The target is a GIY-YIG nuclease family protein from a Spirochaetaceae bacterium.

Target sequence: MNGPADWWVYVIACDDRLYTGITTDVERRLRQHRSGGVAAARFTRGADRIELRYSAAVGTRSLALRAEHRIKRLPRSAKLALIASAPDADQLLQQLLLTPTAS

Starting antibody Fv, numbered sequentially along each chain: VH: EVQLQQSGTVLARPGASVKMSCKASGYTFTSYNMHWVKQRPGQGLEWIGTIGPFFGITSYNQKFKGKAKLTAVTSASTAYMEVSSLTNEDSAVYYCTRMPQYRSDNTAYWGQGTSVTVSS VL: DVLMTQTPLSLPVSLGDQASISCRSSQSLLSGYGYLFFEWYLQKPGQSPKLLIYKVSNRASGVPDRFSGSGSGTDFTLKISRVEAEDLGVYYCFQRTYAPTFGGGTKLEIK

Backbone model:
Amino acid sequence: MNGPADWWVYVIACDDRLYTGITTDVERRLRQHRSGGVAAARFTRGADRIELRYSAAVGTRSLALRAEHRIKRLPRSAKLALIASAPDADQLLQQLLLTPTAS
Amino acid sequence: EVQLQQSGTVLARPGASVKMSCKASGYTFTSYNMHWVKQRPGQGLEWIGTIGPFFGITSYNQKFKGKAKLTAVTSASTAYMEVSSLTNEDSAVYYCTRMPQYRSDNTAYWGQGTSVTVSS
Amino acid sequence: DVLMTQTPLSLPVSLGDQASISCRSSQSLLSGYGYLFFEWYLQKPGQSPKLLIYKVSNRASGVPDRFSGSGSGTDFTLKISRVEAEDLGVYYCFQRTYAPTFGGGTKLEIK
Repeated sequence: MNGPADWWVYVIACDDRLYTGITTDVERRLRQHRSGGVAAARFTRGADRIELRYSAAVGTRSLALRAEHRIKRLPRSAKLALIASAPDADQLLQQLLLTPTAS
Repeated sequence: EVQLQQSGTVLARPGASVKMSCKASGYTFTSYNMHWVKQRPGQGLEWIGTIGPFFGITSYNQKFKGKAKLTAVTSASTAYMEVSSLTNEDSAVYYCTRMPQYRSDNTAYWGQGTSVTVSS
Repeated sequence: DVLMTQTPLSLPVSLGDQASISCRSSQSLLSGYGYLFFEWYLQKPGQSPKLLIYKVSNRASGVPDRFSGSGSGTDFTLKISRVEAEDLGVYYCFQRTYAPTFGGGTKLEIK
């Protein structure tokens, strides 16, 4: 464990679409997305089915934001490859060319 | 056995481009990042950039942004570097290298280098 | 950008001597997980570079135990307890905690 609650990056399927986000609590965030209310992301509102496809505890909020940014820019085929390979956090960070920093 | 086999010597004119290759074997190509390093004659080593072939993500030394372009063809287990708008300063040996990445890794692998000579 | 300063630039030794090479970074290389992506490479004449030490102090596969690395933060040292002829070449420190940078090199040569 790396101090306070870790930040996660995650990918969910909203029907046929893939959404990437970050959170300190994946289960709570999934419930917010499924609720369809103001706490849900704009992208996920109105989806009939929401399914968690991938998550990894990457550590700091800064790392999670950077990981989220790089995953969002991936083409769909690469996002599906991410889901299928299910890398652990260290593997994910290396594959995204992200290095933990002291700050 | 891990091997990185680089393409052969290039003689080029100023203003041209060169695209060199680094063919990997003996490991899962998409699992490891590939780094590119420049060495001018009689000079030290200089990092150019890195490509993560699984996602196709690249990172560049600021000095080489716009000068070098890194790509990979995963079905061929081959990384490429294109150096554009060649000048005398681009005459160098260029290496590809796979550095330790996972906790179980205990070594690095280097290609033999591609020599590029730019002459008028 | 992290500047890596190596000293000395040239290190003449006799076979069997101890050699010590210093590398100083312009800023601390300590990562948020305590990782130091700090390495030593040796380039022998006419050859590609070869990894000697990774993560500051771990010897790479096949590297003899006469090589040892140490340091933290900004100051790093490579020691060779008894120099052999095969150790000749240029030694480079390298960090990749931040945008990767090499040191300027230290040439180990026989007196």

All structures and binding effects here are computed with a model, not measured.

## Mutant 1

Heavy S59->L in CDR-H2 and light S31->I in CDR-L1 replace serines that only graze target L97 and P100, respectively. Predicted affinity is essentially unchanged, so the starting design stays. The leucine remains at the fringe of target L97 and the isoleucine finds no stable partner, suggesting that little of the added hydrophobic surface gets buried.

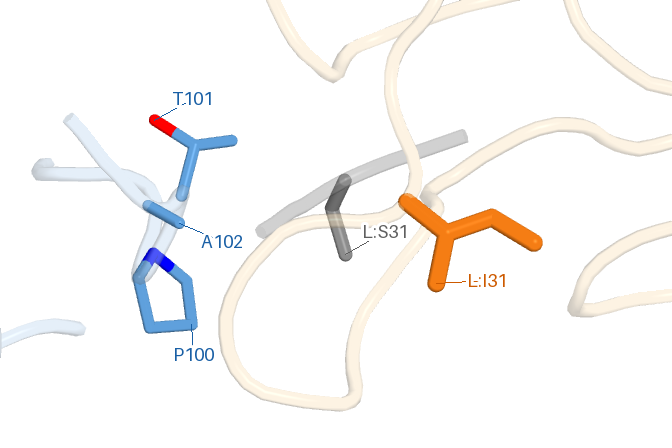
Light S31->I near target P100, T101 and A102, with the old side chain gray, the new one orange and the target residues blue. Dashes in these pictures mark polar contacts in a single prediction; the text follows the consensus of the predictions, so the two can differ.

## Mutant 2

Heavy N33->P changes a CDR-H1 residue that hydrogen-bonds to the target Q94 backbone and rests against L97. Light G32->P changes a glycine skimming target P100 to A102. Computed binding goes down sharply, and the pair is dropped. The model cannot place the antibody reliably. Proline lacks asparagine's side-chain amide and restricts the backbone, so either loop could be disrupted.

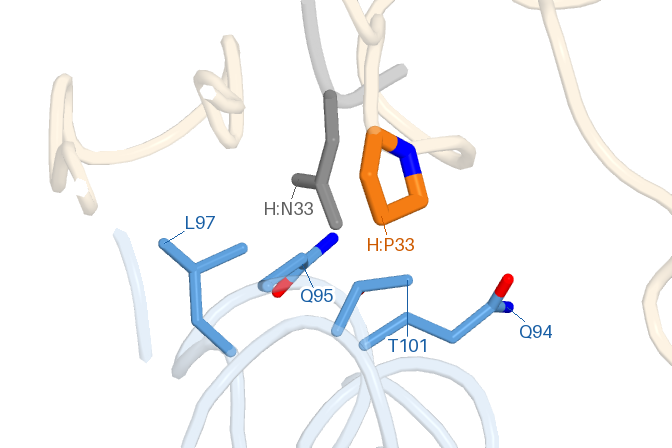
Heavy N33->P with target Q94, Q95 and L97.

## Mutant 3

Heavy I57->L alters a CDR-H2 contact with target L96 and L97, while light S31->P replaces the serine at the edge of target P100. By the model, this mutant is about as likely to bind as the start, which is retained. The proline makes no lasting contact. The leucine covers the same target leucines, so this patch seems tolerant of different branching.

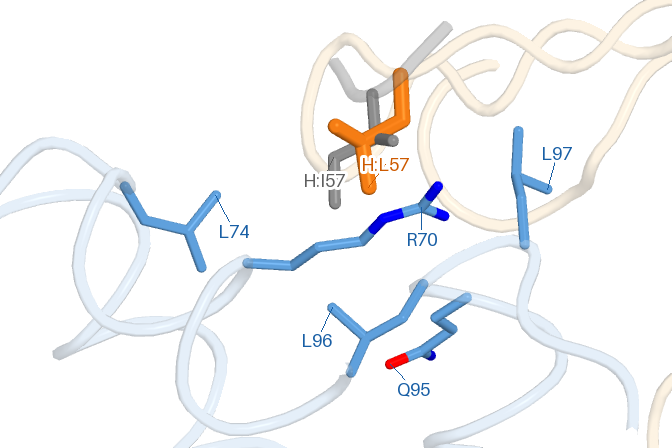
Heavy I57->L beside target L74, L96 and L97.

## Mutant 4

Heavy F55->V shrinks a CDR-H2 side chain nestled among target L74, L82, Q95 and L96. Light R96->H, in CDR-L3, replaces a residue that just reaches target T99. Predicted affinity decreases, and neither is kept. The histidine is as peripheral as the arginine, but valine retains only target L74. Poorer coverage of this largely hydrophobic patch is the likely cost.

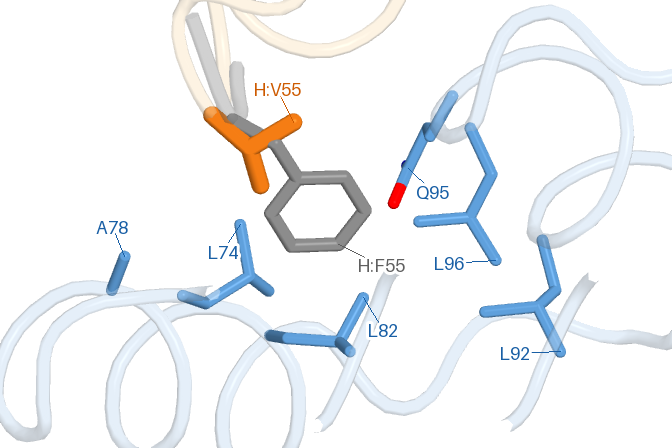
Heavy F55->V among target L74, L82, Q95 and L96.

## Mutant 5

Heavy R103->L replaces the CDR-H3 residue salt-bridged to target D90, and light Y33->K replaces a CDR-L1 tyrosine loosely touching target G59, L63 and P100. Computed binding holds about level, so the start remains the best design so far. The leucine has no steady contact, while the lysine pairs with target D90 and lies against P100. One salt bridge may be compensating for the other.

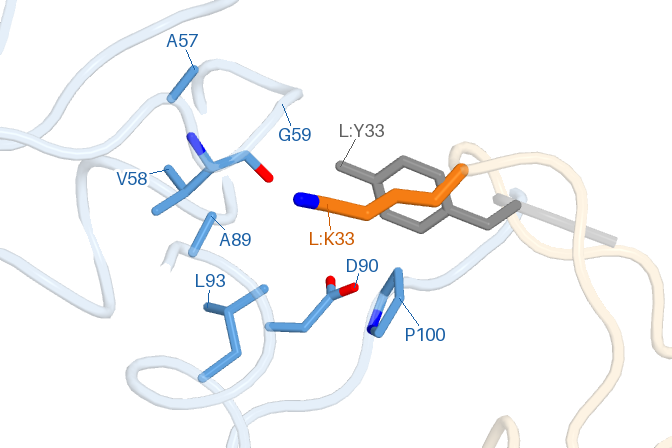
Light Y33->K near target G59, D90 and P100.

## Mutant 6

Light Y33->N replaces that same loosely engaged tyrosine, and light T97->I changes a CDR-L3 residue bordering target T99 and P100. Predicted affinity increases, making this the best design so far.

The asparagine hydrogen-bonds to target D90 and sits against P100, whereas the isoleucine only brushes T99 and T101. Light G32 also gains a backbone hydrogen bond with target P100, and light L30 meets target A102. A smaller polar residue may let CDR-L1 settle closer, though the two substitutions cannot be credited separately.

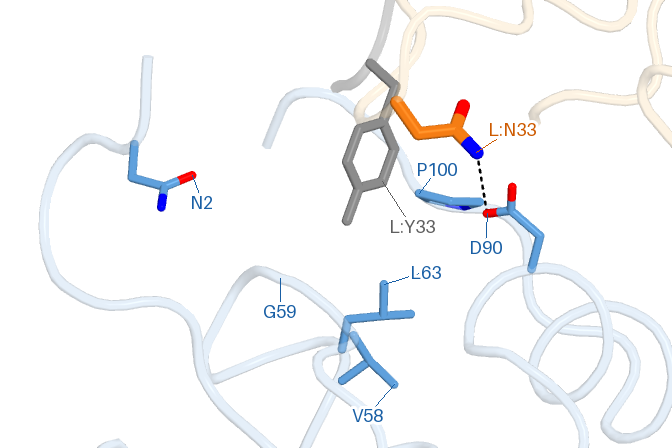
Light Y33->N with target L63, D90 and P100.

## Mutant 7

On this new background, light S31->T changes a serine skirting target P100 to A102, and light G32->F changes the glycine whose backbone bonds to target P100. The pair is expected to leave affinity much the same and is not adopted. Both side chains contact target P100, the ring also reaches G59 and T60, and the backbone bond survives. Light L30 loses target A102, perhaps offsetting these gains.

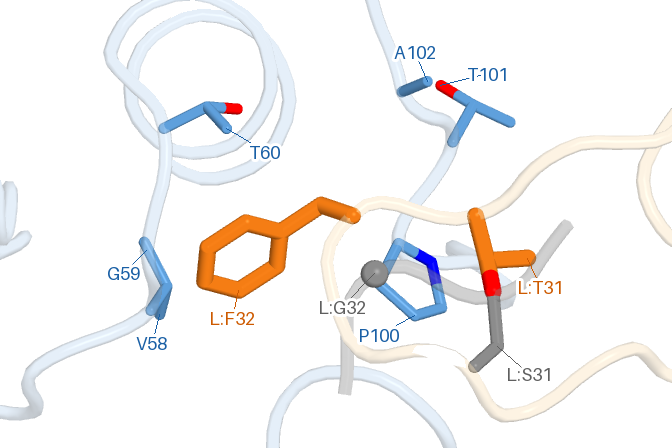
Light G32->F and S31->T near target G59, T60 and P100.

## Mutant 8

Heavy G52->W puts a large ring at a CDR-H2 position just touching target L97, and heavy R103->Y replaces the arginine paired with target D90. The mutant is far less likely to bind, by the model, and is discarded. No dependable pose emerges. Since losing that arginine is tolerated in mutant 5, albeit with a lysine standing in, crowding by tryptophan is the stronger suspect.

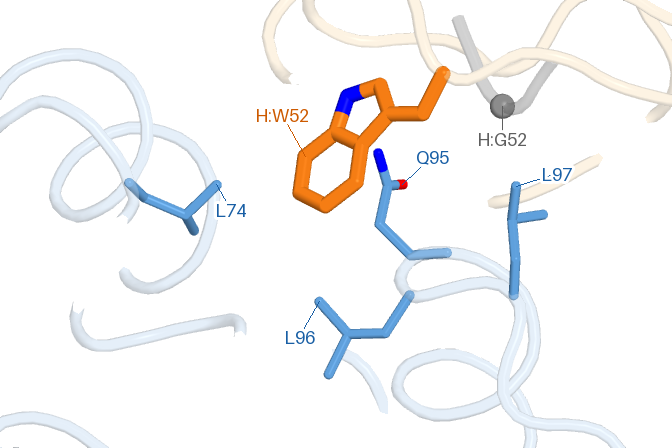
Heavy G52->W beside target Q95, L96 and L97.

## Mutant 9

Light N33->R replaces the asparagine contacting target D90 and P100, while light F37->L replaces a CDR-L1 ring resting on target T99. Computed binding goes up, and both substitutions join the best design so far.

The arginine forms a salt bridge with target D90, hydrogen-bonds to the A57 and V58 backbone, and lies along V58, L93 and P100. The leucine contacts target P100. Heavy S31 and Q101 also gain hydrogen bonds to target Q91 and Q94, respectively. Arginine's reach and charge appear to suit this site, but the smaller leucine could equally be helping the interface settle.

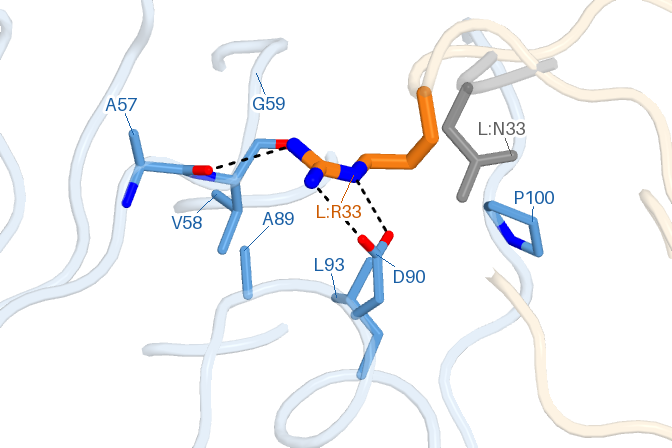
Light N33->R among target A57, V58, D90, L93 and P100.

## Mutant 10

Heavy S31->T changes the CDR-H1 residue whose backbone bonds to target Q91, and heavy G52->A adds a methyl group at the margin of target L97. Predicted affinity decreases greatly, so mutant 9 stays. The alanine presses against target L97 and the pose shifts. The bond to target Q91 disappears, and heavy Y102 loses target L93 and Q94. Together with mutant 8, this suggests there is little room at heavy 52, although neither mutant isolates that position.

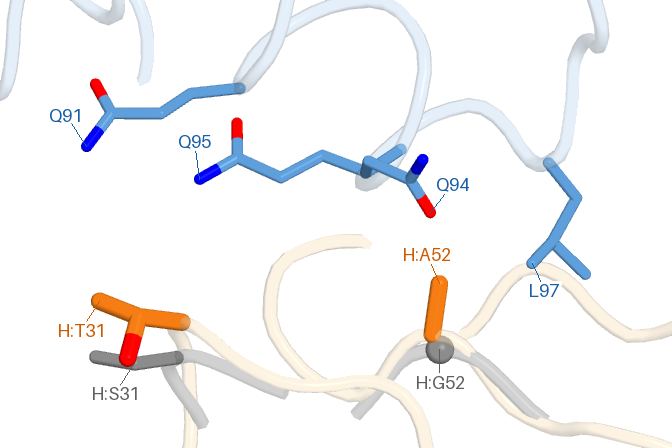
Heavy G52->A and S31->T with target Q91, Q94 and L97.

## Mutant 11

Heavy I51->L alters a CDR-H2 residue hardly in contact with target L97. Heavy F55->Y adds a hydroxyl to the ring among target L74, A78, L82, Q95 and L96. Computed binding scarcely moves, and neither is carried forward. The leucine has no stable contact, while tyrosine keeps the ring's partners and hydrogen-bonds to target Q95. Losses elsewhere, including the heavy R103 salt bridge, may cancel any benefit.

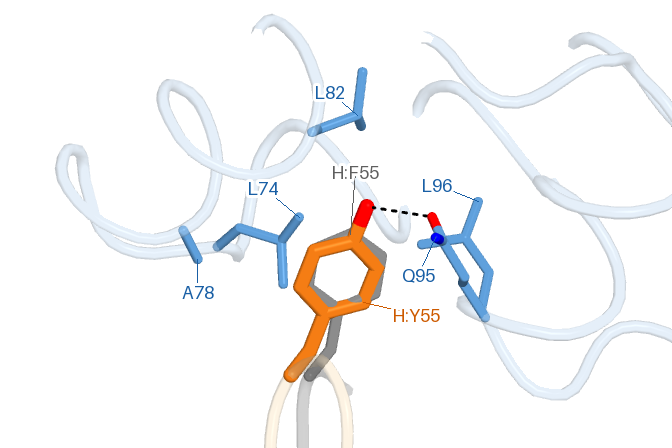
Heavy F55->Y among target L74, A78, L82, Q95 and L96.

## Mutant 12

Heavy I57->Y enlarges the residue on target L96 and L97. Light R33->L replaces the arginine linking target D90 to the A57 and V58 backbone. Predicted affinity stays about the same, leaving mutant 9 in place. The tyrosine keeps both target leucines, adds R70 and L74, and bonds to the R70 backbone. The new leucine touches target L63 and P100 without arginine's polar bonds. Either a gain balances a loss, or those bonds matter less than they appear to.

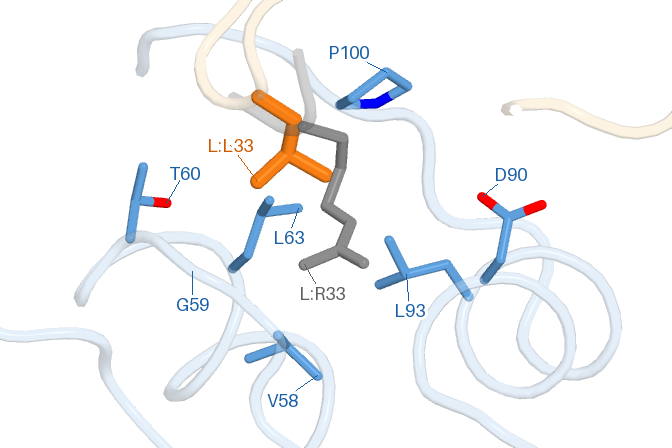
Light R33->L near target V58, L63, D90 and P100.

## Mutant 13

Heavy F54->D replaces a CDR-H2 ring lying on target A81 and Q95. Light Y35->G removes a CDR-L1 side chain that hydrogen-bonds to target D90 and leans on D90 and P100. These substitutions are expected to reduce affinity severely and are rejected. With no reliable pose, the cause is uncertain, but placing a charge against target A81 and stripping a ring from CDR-L1 could both be costly.

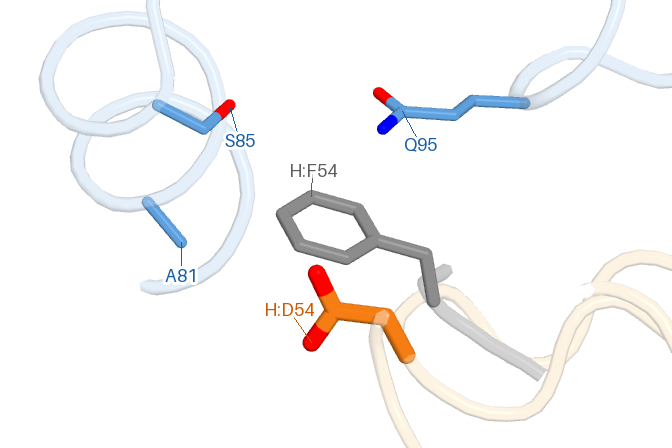
Heavy F54->D beside target A81, S85 and Q95.

## Mutant 14

Heavy S31->E changes the serine backbone-bonded to target Q91, and light Y35->N shortens the residue spanning target D90 and P100. Computed binding goes down, so both are left behind. Neither new residue holds a contact, and light L30 loses its backbone bond with target A102. Asparagine is probably too short to do the tyrosine's job, though the glutamate may share the blame.

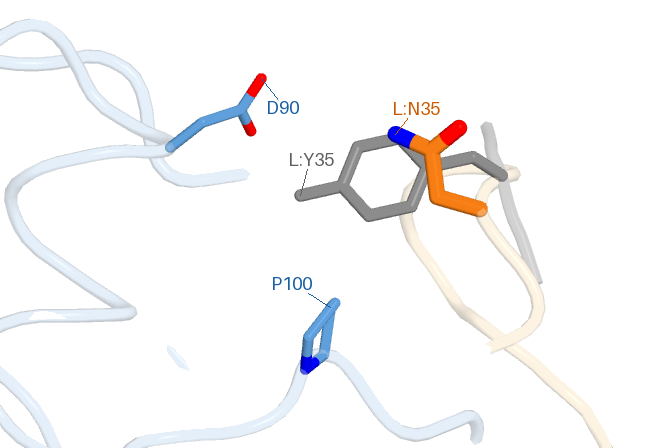
Light Y35->N with target D90 and P100.

## Mutant 15

Heavy F54->M replaces the ring on target A81 and Q95, alongside heavy I57->L at target L96 and L97. The model finds binding about equally likely, and the best design so far is unchanged. Methionine retains target Q95 but not A81, and leucine keeps both partners. An aromatic ring therefore seems optional at heavy 54, at least when the replacement is hydrophobic.

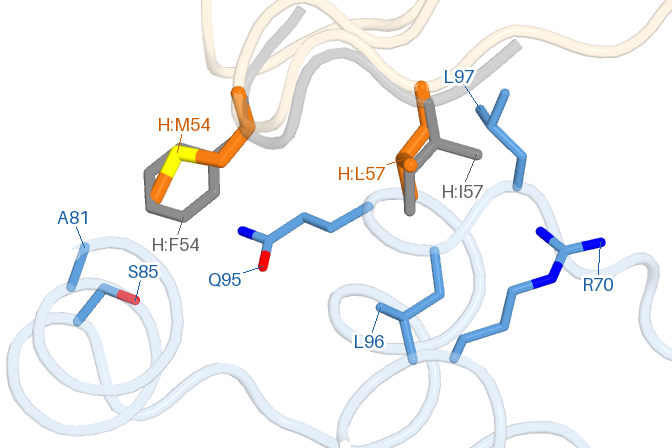
Heavy I57->L and F54->M near target A81, Q95, L96 and L97.

## Mutant 16

Light G32->V changes the glycine backbone-bonded to target P100, and light Y98->V replaces a CDR-L3 ring against target T101. There is no clear change in predicted affinity, and the pair is not kept. Light V32 preserves the bond and contacts target T60 and P100 to A102, while light V98 only grazes the target. Added packing in one loop may balance lost packing in the other.

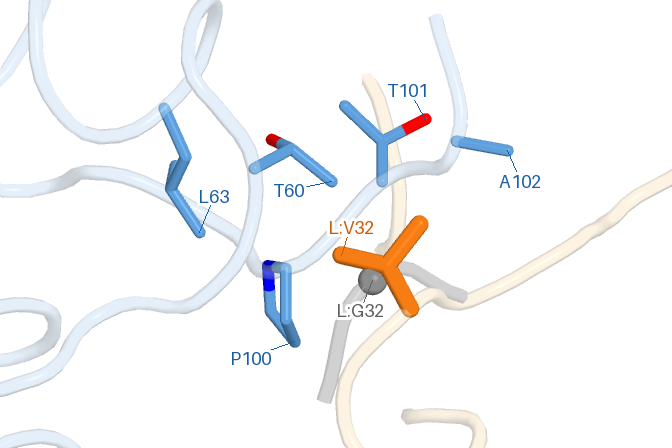
Light G32->V beside target T60, P100, T101 and A102.

## Mutant 17

Heavy Q101->N shortens a CDR-H3 residue that both hydrogen-bonds to and lies against target Q94. Light Y35->K replaces the tyrosine on target D90 and P100. By the model, this mutant is less likely to bind, and it is set aside. Asparagine keeps the hydrogen bond and lysine forms a salt bridge with target D90, but both lose their packing. Heavy Y102 also leaves target L93 and Q94. Charge pairing apparently cannot make up for the looser fit.

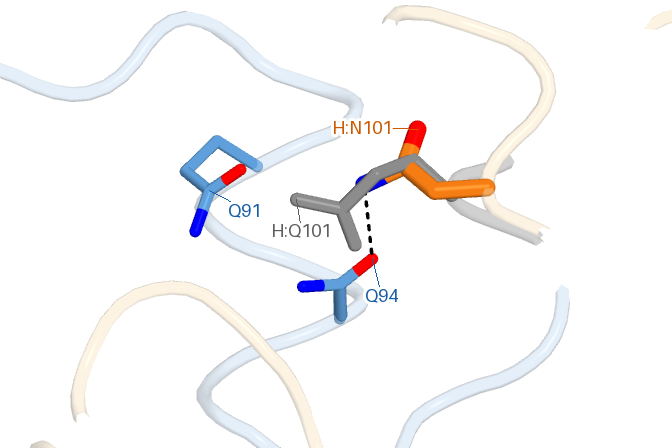
Heavy Q101->N with target Q91 and Q94.

## Mutant 18

Light G32->S and light L37->V both alter partners of target P100, the first bonded through its backbone and the second packed against it. Predicted affinity decreases, and neither is retained. The serine adds hydrogen bonds to the target P100 and T101 backbone, but the valine loses steady contact, and heavy S31 and Q101 lose their hydrogen bonds. Because light 32 accepts larger residues in mutants 7 and 16, the shortened side chain at light 37 is the likelier cause.

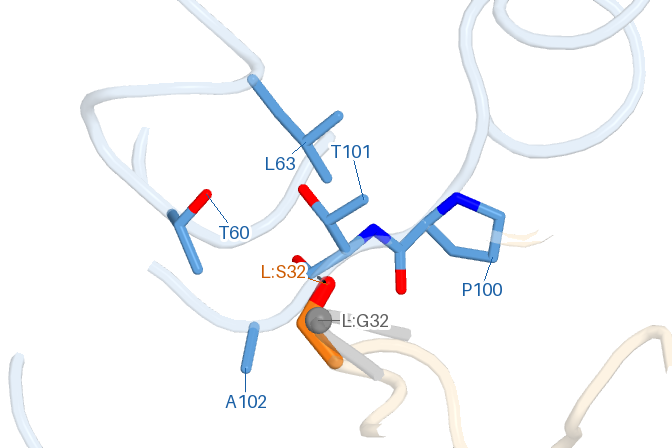
Light G32->S near target T60, P100 and T101.

## What the predictions favor

The best design overall is mutant 9, which carries light Y33->R, F37->L and T97->I relative to the start. Its predicted affinity is much higher than the starting design's, and its interface is modelled with confidence.

Final sequence: VH: EVQLQQSGTVLARPGASVKMSCKASGYTFTSYNMHWVKQRPGQGLEWIGTIGPFFGITSYNQKFKGKAKLTAVTSASTAYMEVSSLTNEDSAVYYCTRMPQYRSDNTAYWGQGTSVTVSS VL: DVLMTQTPLSLPVSLGDQASISCRSSQSLLSGRGYLLFEWYLQKPGQSPKLLIYKVSNRASGVPDRFSGSGSGTDFTLKISRVEAEDLGVYYCFQRIYAPTFGGGTKLEIK

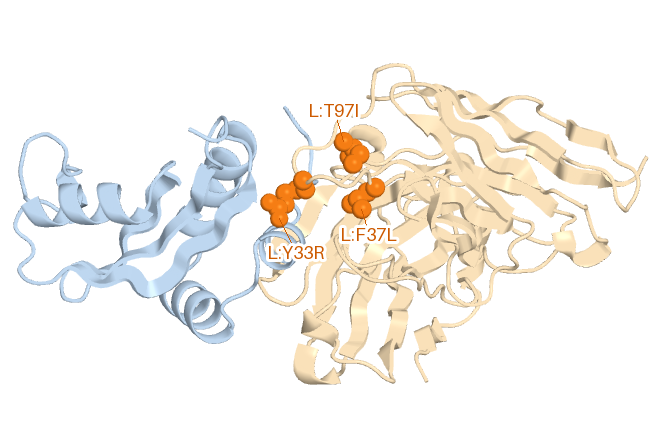
The final complex, with the target pale blue, the binder pale orange and the side chains that differ from the start as orange spheres.

Since substitutions come in pairs, preferences at single positions are inferences. On the target's hydrophobic helical surface around L74, A81, L82, L96 and L97, the predictions favor substantial, mostly nonpolar side chains in CDR-H2: phenylalanine or tyrosine at heavy 55, phenylalanine or methionine at heavy 54, and isoleucine, leucine or tyrosine at heavy 57. Heavy 52 is best left as glycine. Nearby, heavy S31, N33, Q101 and Y102 supply hydrogen bonds to target Q91 and Q94 and are worth preserving.

Around target D90 and the tail from T99 to A102, the model favors polar bonds combined with close packing. That means tyrosine at light 35, leucine at light 37 and arginine at light 33, although leucine is tolerated at light 33 alongside heavy Y57. Light I97 contacts the tail, and heavy R103 adds a salt bridge to target D90 that appears replaceable.

The predictions argue against adding a side chain at heavy 52, shrinking heavy 55 or light 37 to valine, or replacing light Y35. They also counsel caution with aspartate at heavy 54 and with proline at heavy 33 or light 32. An extra hydrogen bond or salt bridge is not expected to help if it costs the packing already in place.